The starting design is a 67-residue minibinder whose second and third helices lie against a DUF192 domain-containing protein from unclassified Actinomycetota.

Target: MPEVLAAFPRADILVSGETWTVVIADTPALRSQGLMGVSDLGDLDGMLFVFEADTTVGFWMKDTLIPLDVALFGAEGTLVDLLAMVPCADDPCPTYHPSGRYRYALESAPGAFEGLEPLELVVP

Starting binder: MSEETKKLLKELYPIAKKVLKKFGKSKELLEKEFKSFEHYVEQFGKDMSLEEIKAFFLVKLKFWLKR

Folding the sequences together gives this model.
């Protein structure tokens, strides 16, 4: 696990029935930090952003060094959106806008969600 | 962008300026990074509480100090 993520809680979740080991961003500070400055996920499958209520807040890749796919899930774990994001080369950084309200965002390596049908999230 | 959010941004800018200057960071870095931060808040601030915007600012300020 990357040292920059040492303050993030670690958990196992189910993604389409498969166990994923992730770090959890469940406070404003942790969500704001996200994967900034991370060059390699190491043994992690991703980062799960957890919100206290449904939100439409979007994403950007400012200070994020690796490309990421993000899957957005409603409170029941059903897929809301899937976005492919690339590192920001020049300001202003592009912003990525959810297609609907979501409760969870799961960021992972590009292609990590391919072949997962239906793409579903279970947070034990 | 709400008037409350605009007021907060006006309050955060002097803080960023003072902190970055204290740690030897250029005016160019300040202007570039704070403008980028403002851009994000313009796009998504309506979906964030003032406390979330402050938390985001503090995280970004920490990163700017590493630049």
């Amino acid at each position: 696990m990357p040292e920059v993520l040492a303050a993030f809680p670690r958990a196992d979740i189910l993604v389409s029935g498969e166990t994923w080991t992730v770090v959890i961003a469940d406070t404003p500070a942790l969500r704001s930090q996200g994967l900034m400055g991370v060059s390699d996920l190491g043994d992690l499958d991703g980062m799960l952003f957890v919100f206290e209520a449904d939100t439409t807040v979007g994403f950007w890749m400012k200070d994020t060094l690796i490309p990421l796919d993000v899957a957005l899930f409603g409170a029941e774990g059903t897929l809301v959106d899937l976005l492919a994001m690339v590192p920001c080369a020049d300001d202003p950084c592009p912003t990525y806008h959810p297609s609907g309200r979501y409760r969870y965002a799961l960021e992972s390596a590009p292609g990590a969600f391919e072949g997962l049908e239906p793409l579903e999230l279970v947070v034990p | 962008m709400s008037e409350e959010t605009k007021k907060l941004l006006k309050e955060l800018y002097p803080i960023a300026k003072k902190v970055l200057k204290k740690f030897g960071k250029s005016k160019e870095l300040l202007e570039k990074e704070f403008k980028s931060f403002e851009h994000y808040v313009e796009q998504f601030g309506k979906d964030m509480s003032l406390e979330e915007i402050k938390a985001f600012f503090l995280v970004k300020l920490k990163f700017w100090l590493k630049r």

The binder's second helix rests on the target's loops around Val57 to Trp60 and Asp91 to His97. Its third runs along the target's helix from Pro28 to Gln33 and reaches toward Asp63. All structures and binding effects here are computed, not measured.

Each mutant carries replacements in the binder and is compared with the reference, the best design so far.

Problem: What affinity change is expected with tyrosine in place of Phe37, leucine in place of Glu52 and tryptophan in place of Phe63?

Solution: A large decrease. The mutant cannot be placed reliably, so its contacts are unknown. Leucine cannot keep Glu52's salt bridge to target Arg31, which may contribute.

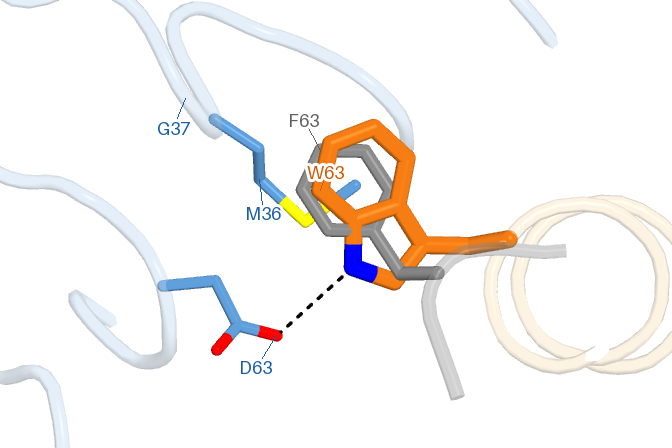
Tryptophan in place of Phe63 near target Met36, Gly37 and Asp63, with the old side chain gray, the new orange and target residues blue. Each close-up shows one of several predicted models, with close polar atoms joined by dashes; a bond that most other predictions lack is treated as absent in the text.

Problem: Up, down or flat: where does predicted binding go with asparagine in place of Phe37 and glutamate in place of Tyr40?

Solution: Far down, with no dependable pose. Tyr40 lies against target Trp60 and hydrogen-bonds to the backbone of Gly58. A charged side chain probably suits that aromatic surface poorly.

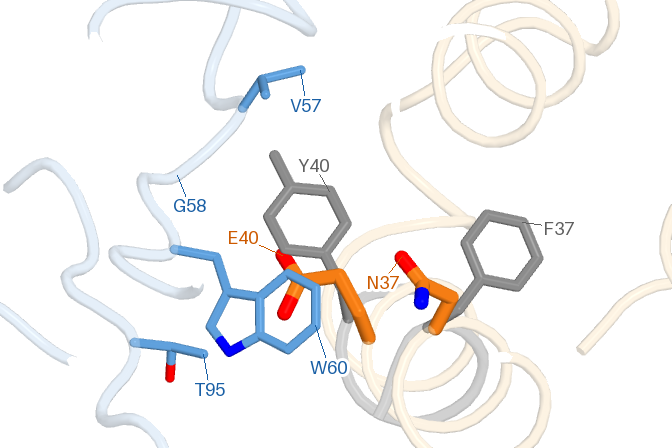
Glutamate in place of Tyr40 and asparagine in place of Phe37, with target Val57, Gly58 and Trp60.

Problem: Do phenylalanine in place of Glu33 and tyrosine in place of Phe44 enhance predicted affinity?

Solution: No, it is greatly diminished, and the placement is uncertain. Glu33's salt bridge to target Lys62 becomes impossible, and tyrosine's hydroxyl may fit poorly where Phe44 nestles among target Val57, Gly58, Thr95 and His97.

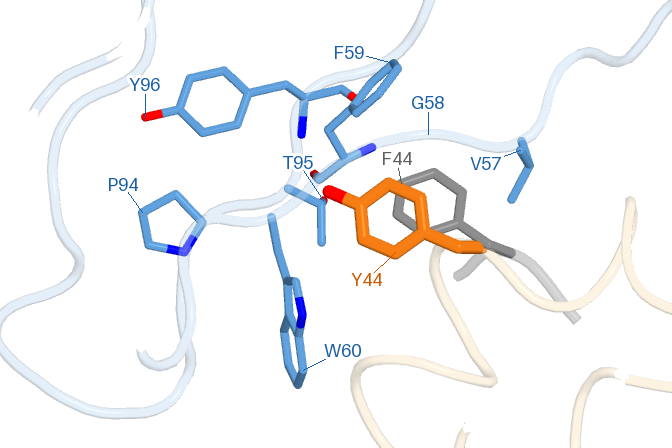
Tyrosine in place of Phe44, overlaid on the earlier pose, near target Val57, Gly58 and Thr95.

Problem: With lysine in place of Glu33, leucine in place of Glu52 and isoleucine in place of Val59, is the mutant predicted to out-bind the reference?

Solution: No, it falls far short. No trustworthy pose emerges. Losing the acids that pair with target Lys62 and Arg31 is a plausible cause, especially as lysine could repel Lys62.

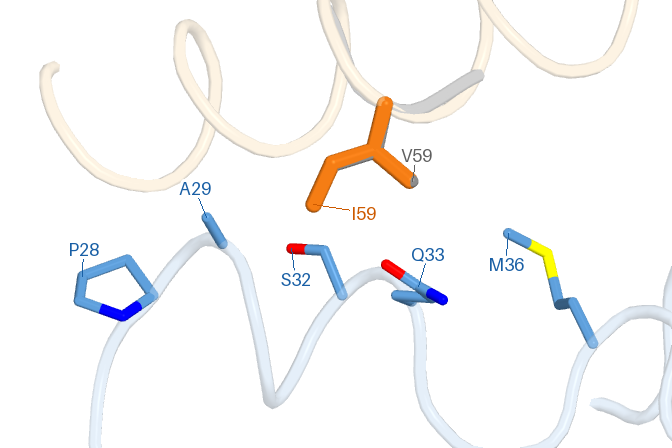
Isoleucine in place of Val59, overlaid on the earlier pose, near target Ala29, Ser32 and Gln33.

Problem: Is the target predicted to be bound less tightly with alanine in place of Ser36, glutamine in place of Tyr40 and aspartate in place of Glu52?

Solution: Yes, less tightly. The pose is unresolved, but alanine lacks the hydroxyl that bonds to target Asp91, and glutamine offers target Trp60 no ring.

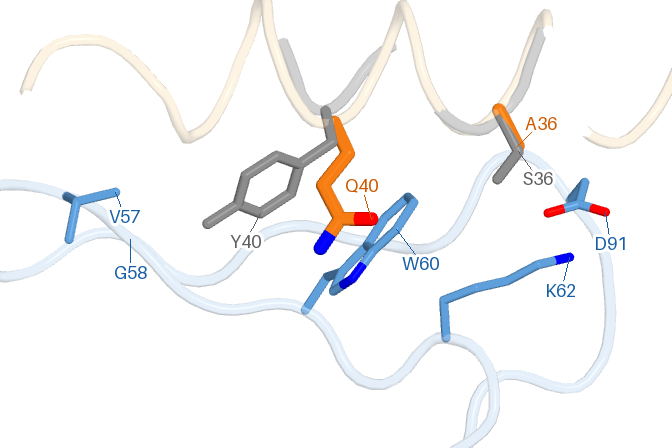
Glutamine in place of Tyr40 and alanine in place of Ser36, overlaid on the earlier pose, with target Trp60 and Asp91.

Problem: What affinity change is expected with asparagine in place of Ser36 and tryptophan in place of Phe63?

Solution: An increase, and this mutant becomes the reference. Asn36 keeps the hydrogen bond to target Asp91 and also reaches target Trp60. Trp63 brings a larger ring to the same target residues, Met36, Gly37 and Asp63. Either could help, and evidently tryptophan here need not explain the first mutant's loss.

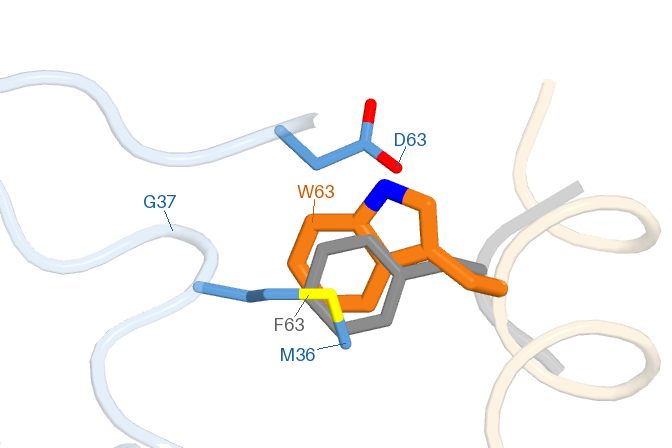
Tryptophan in place of Phe63, with target Met36, Gly37 and Asp63.

Problem: Up, down or flat: how does modelled binding respond to tyrosine in place of Phe37 and methionine in place of Phe44?

Solution: Sharply down. Tyr37 still only grazes target Trp60, and Met44 keeps Phe44's partners, so the contacts do not explain the drop. A flexible chain may fill that site less well than a flat ring.

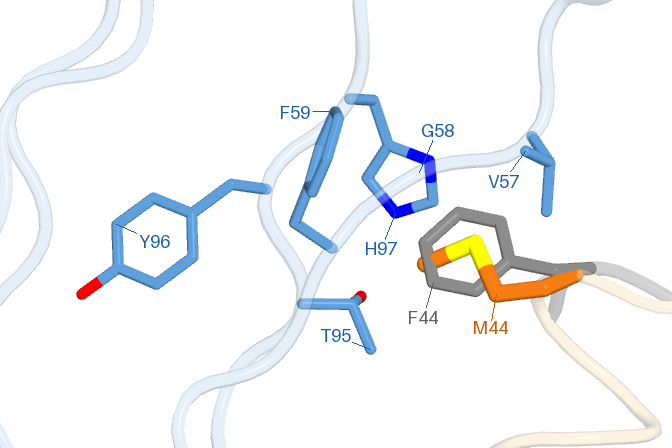
Methionine in place of Phe44, with target Val57, Gly58, Thr95 and His97.

Problem: Is predicted affinity enhanced by tyrosine in place of His39, glutamine in place of Phe44 and valine in place of Ala55?

Solution: No, it is diminished. Tyr39 stays on target Pro92, and Val55 touches target Ala29 as well as Pro28. Gln44 trades the ring's broad packing for a hydrogen bond to the backbone of target Gly58, probably a poor exchange.

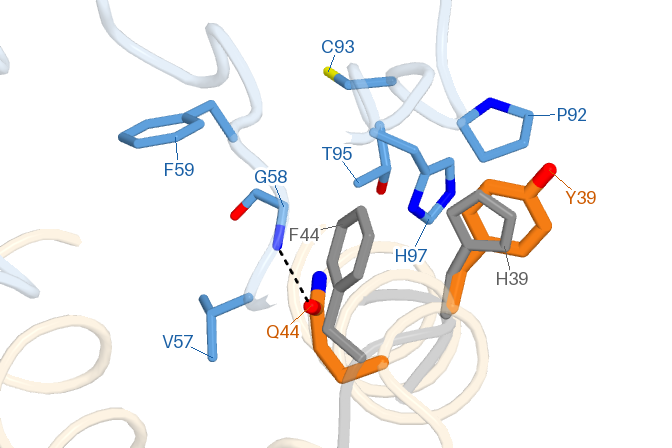
Glutamine in place of Phe44 and tyrosine in place of His39, with target Gly58, Pro92 and His97.

Problem: Can a mutant with tyrosine in place of Glu33 and alanine in place of Phe37 out-bind the reference in the model?

Solution: No, it falls far short and has no reliable placement. The salt bridge to target Lys62 is again impossible. Phe37 hardly meets the target, but might support the binder's own fold.

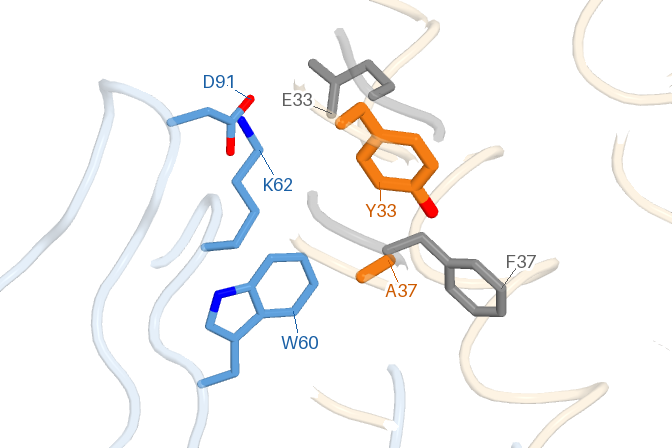
Tyrosine in place of Glu33 and alanine in place of Phe37, with target Trp60, Lys62 and Asp91.

Problem: Is the target expected to be held less tightly with asparagine in place of Glu33 and tyrosine in place of Phe44?

Solution: Yes, much less tightly, and the pose is uncertain. Asparagine is polar but has no charge to offer target Lys62. Since Phe44 changes too, the causes cannot be separated.

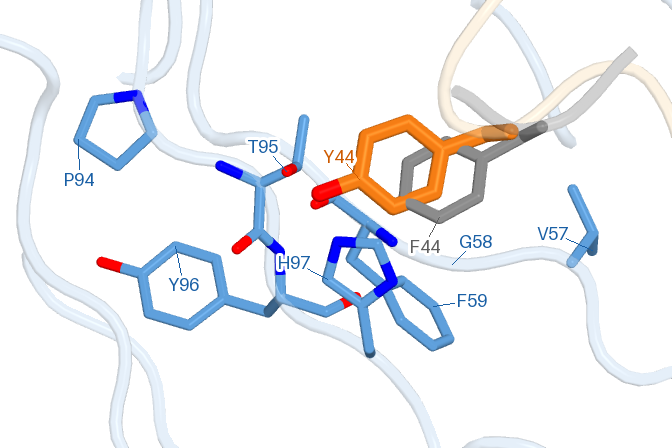
Tyrosine in place of Phe44, overlaid on the earlier pose, near target Val57, Thr95 and His97.

Problem: What affinity change is expected with threonine in place of Ser49 and glutamine in place of Lys60?

Solution: A large increase, making this the new reference. Position 49 has no lasting target contact either way. Gln60 gives up a salt bridge to target Asp63 and only brushes target Met36, Trp60 and Lys62, while binder Asn36 gains contact with Lys62. These changes hardly explain the gain, though removing a positive charge near Lys62 may help.

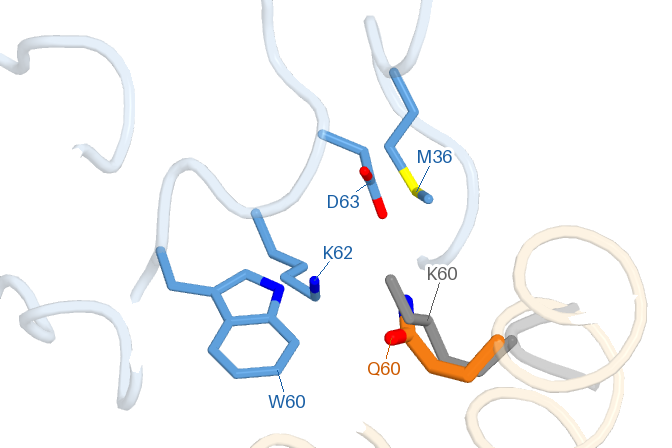
Glutamine in place of Lys60, with target Met36, Trp60, Lys62 and Asp63.

Problem: Up, down or flat: what happens to predicted binding with arginine in place of Lys35, phenylalanine in place of Tyr40 and leucine in place of Phe56?

Solution: Up, and all three are carried into the reference. Phe40 loses the hydrogen bond to target Gly58 but lies along the whole stretch from Val57 to Trp60, suggesting that the ring matters more than the hydroxyl. Leu56 leaves target Trp60, which binder Gln60 now contacts, and its backbone hydrogen-bonds to target Ser32. Arg35 makes no stable contact.

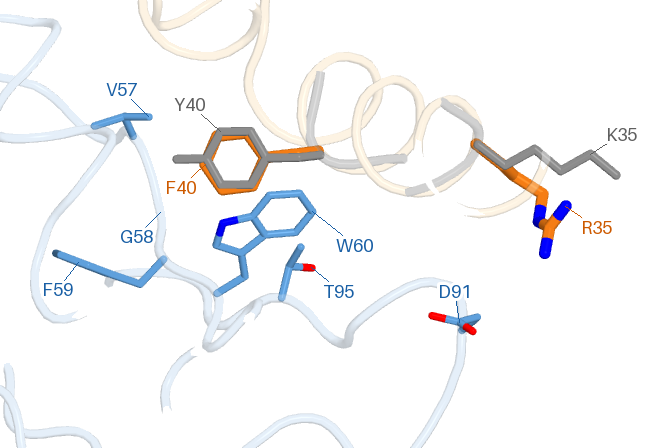
Phenylalanine in place of Tyr40 and arginine in place of Lys35, with target Val57 to Trp60 and Asp91.

Problem: Do glutamate in place of Ile15, aspartate in place of Glu52 and methionine in place of Trp64 enhance computed affinity?

Solution: No, it is diminished. Asp52 keeps the salt bridge to target Arg31 but loses Pro28, and binder Gln60 slips off target Trp60. Positions 15 and 64 do not engage the target, so any effect there may act through the binder's fold.

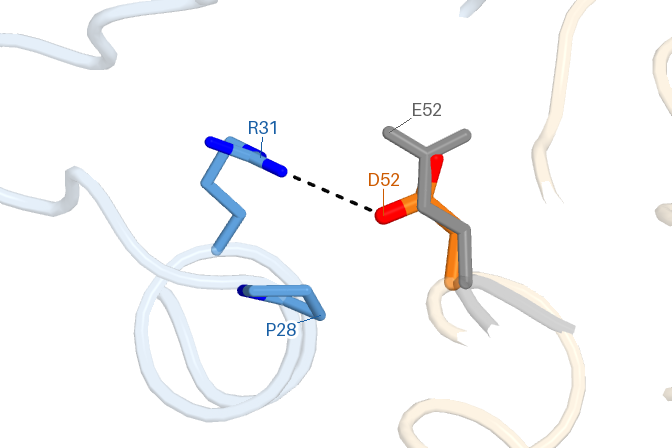
Aspartate in place of Glu52, with target Pro28 and Arg31.

Problem: With glutamate in place of Phe40 and isoleucine in place of Arg67, is the mutant predicted to out-bind the reference?

Solution: No, it falls far short, without a credible pose. Glutamate removes the ring covering target Val57 to Trp60, and isoleucine cannot keep Arg67's salt bridge to target Asp63.

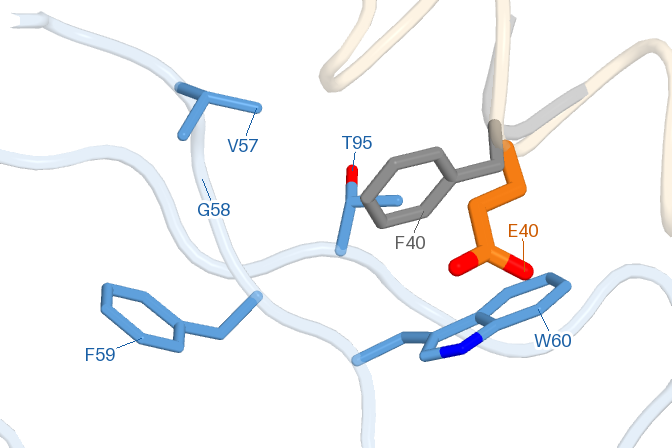
Glutamate in place of Phe40, overlaid on the earlier pose, near target Val57 to Trp60.

Problem: Is the target predicted to be bound less tightly with tyrosine in place of Phe40, serine in place of Phe44 and phenylalanine in place of Leu56?

Solution: Yes, far less tightly. Tyr40 regains its bond to target Gly58, and Phe56 its contact with target Trp60. Both served in earlier references, so suspicion falls on little Ser44, which only skims target Val57 and Gly58.

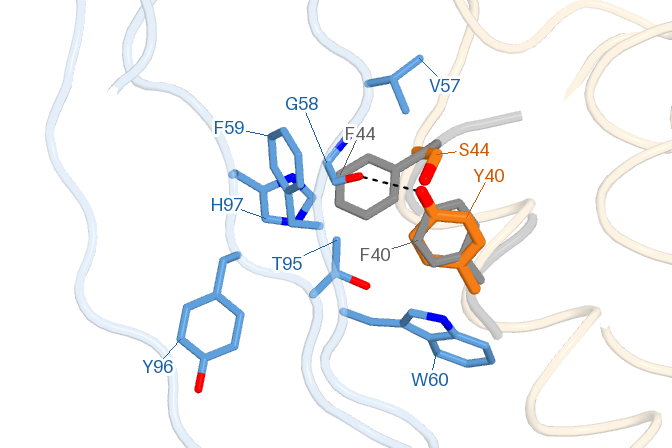
Tyrosine in place of Phe40 and serine in place of Phe44, with target Val57, Gly58, Trp60 and His97.

Problem: What affinity change is expected with serine in place of Gly45, aspartate in place of Glu52 and lysine in place of Arg67?

Solution: None to speak of, so the reference stays. Ser45 makes no lasting contact, and Lys67 preserves the salt bridge to target Asp63. Asp52 loses its bridge to target Arg31, suggesting that this pairing is not essential.

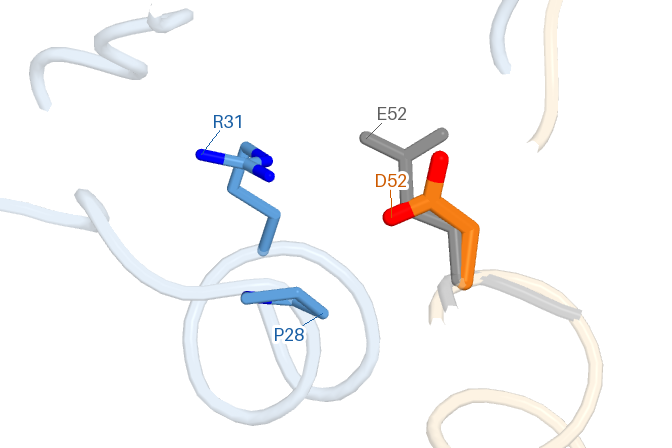
Aspartate in place of Glu52, with target Pro28 and Arg31.

Problem: Up, down or flat: where does modelled binding go with tyrosine in place of Glu52 and aspartate in place of Trp63?

Solution: Far down. Tyr52 still touches target Pro28, adds Phe51 and hydrogen-bonds to Arg31. The binder's new aspartate loses contact with target Gly37 and puts negative charge beside the target's own Asp63, the likelier source of trouble.

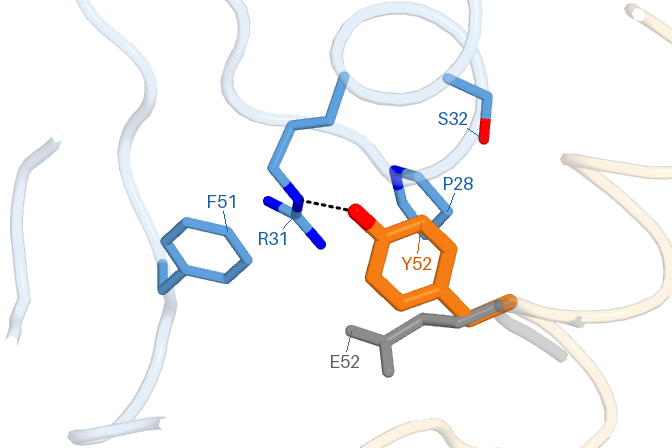
Tyrosine in place of Glu52, with target Pro28, Arg31 and Phe51.

Problem: Is predicted affinity enhanced by threonine in place of Phe37, threonine in place of Asp47 and glycine in place of Ala55?

Solution: No, it is diminished. Thr47 loses aspartate's hydrogen bond to target Thr56, and Gly55 no longer rests on target Pro28. Thr37 remains marginal, but binder Asn36 loses hold of target Trp60, Lys62 and Cys93, suggesting a broader loosening.

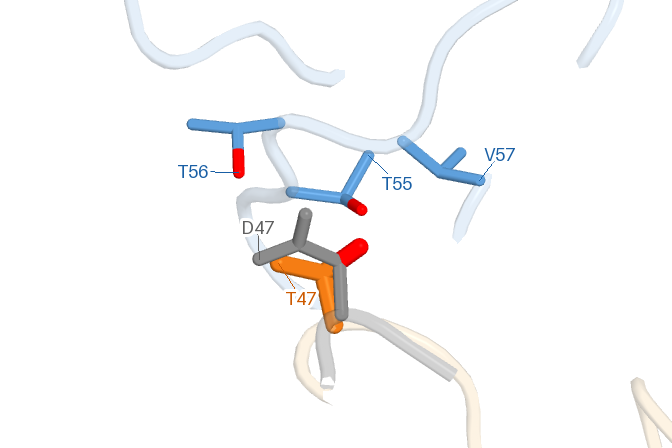
Threonine in place of Asp47, with target Thr55, Thr56 and Val57.

Problem: Can a mutant with leucine in place of Asn36 and glutamate in place of Gln60 out-bind the reference in the model?

Solution: No, it falls short. Leu36 touches target Asp91 and Pro92 but cannot make asparagine's hydrogen bonds to Asp91 and the Cys93 backbone. Glu60 leaves target Trp60 and sits near target Asp63, where repulsion is likely.

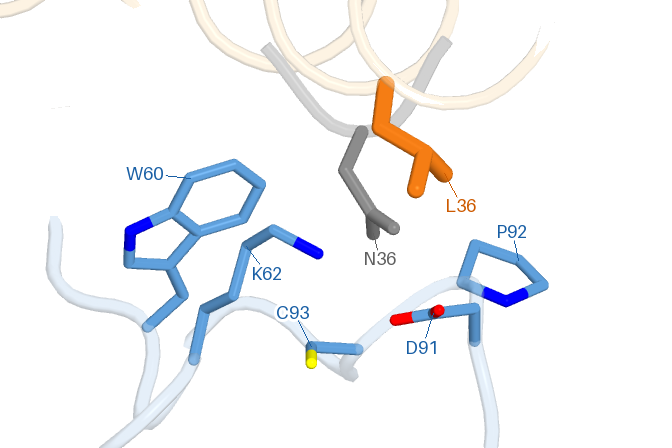
Leucine in place of Asn36, with target Trp60, Asp91, Pro92 and Cys93.

The best design is the twelfth mutant, which carries Arg35, Asn36, Phe40, Thr49, Leu56, Gln60 and Trp63. It is predicted to bind far better than the start, with a confidently modelled interface.

Final binder: MSEETKKLLKELYPIAKKVLKKFGKSKELLEKEFRNFEHFVEQFGKDMTLEEIKALFLVQLKWWLKR

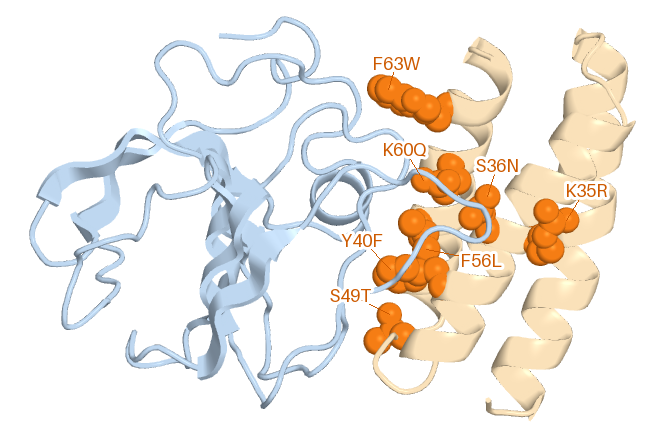
The final complex, with the target pale blue, the binder pale orange and side chains that differ from the start as orange spheres.

Because replacements always come in groups, the lessons for single positions are inferences. The predictions favor an aromatic center: phenylalanine at binder position 40 along target Val57 to Trp60, phenylalanine at 44 against Val57, Gly58, Thr95 and His97, and tryptophan at 63 over Met36 and Gly37. Small contacts along the target's helix come from binder Ala55, Leu56 and Val59.

Around this center they favor matched polar groups: binder Glu33 for target Lys62, Asn36 for Asp91 and the Cys93 backbone, Asp47 for Thr56, and arginine or lysine at 67 for Asp63. Binder position 60, near target residues of both charges, fares best as neutral glutamine, while 52 tolerates either acid.

The predictions argue against acids at binder positions 40, 60 and 63, and against giving up Glu33, Phe44 or even the lightly touching Phe37, since every mutant that replaces one of those three is predicted to bind less well.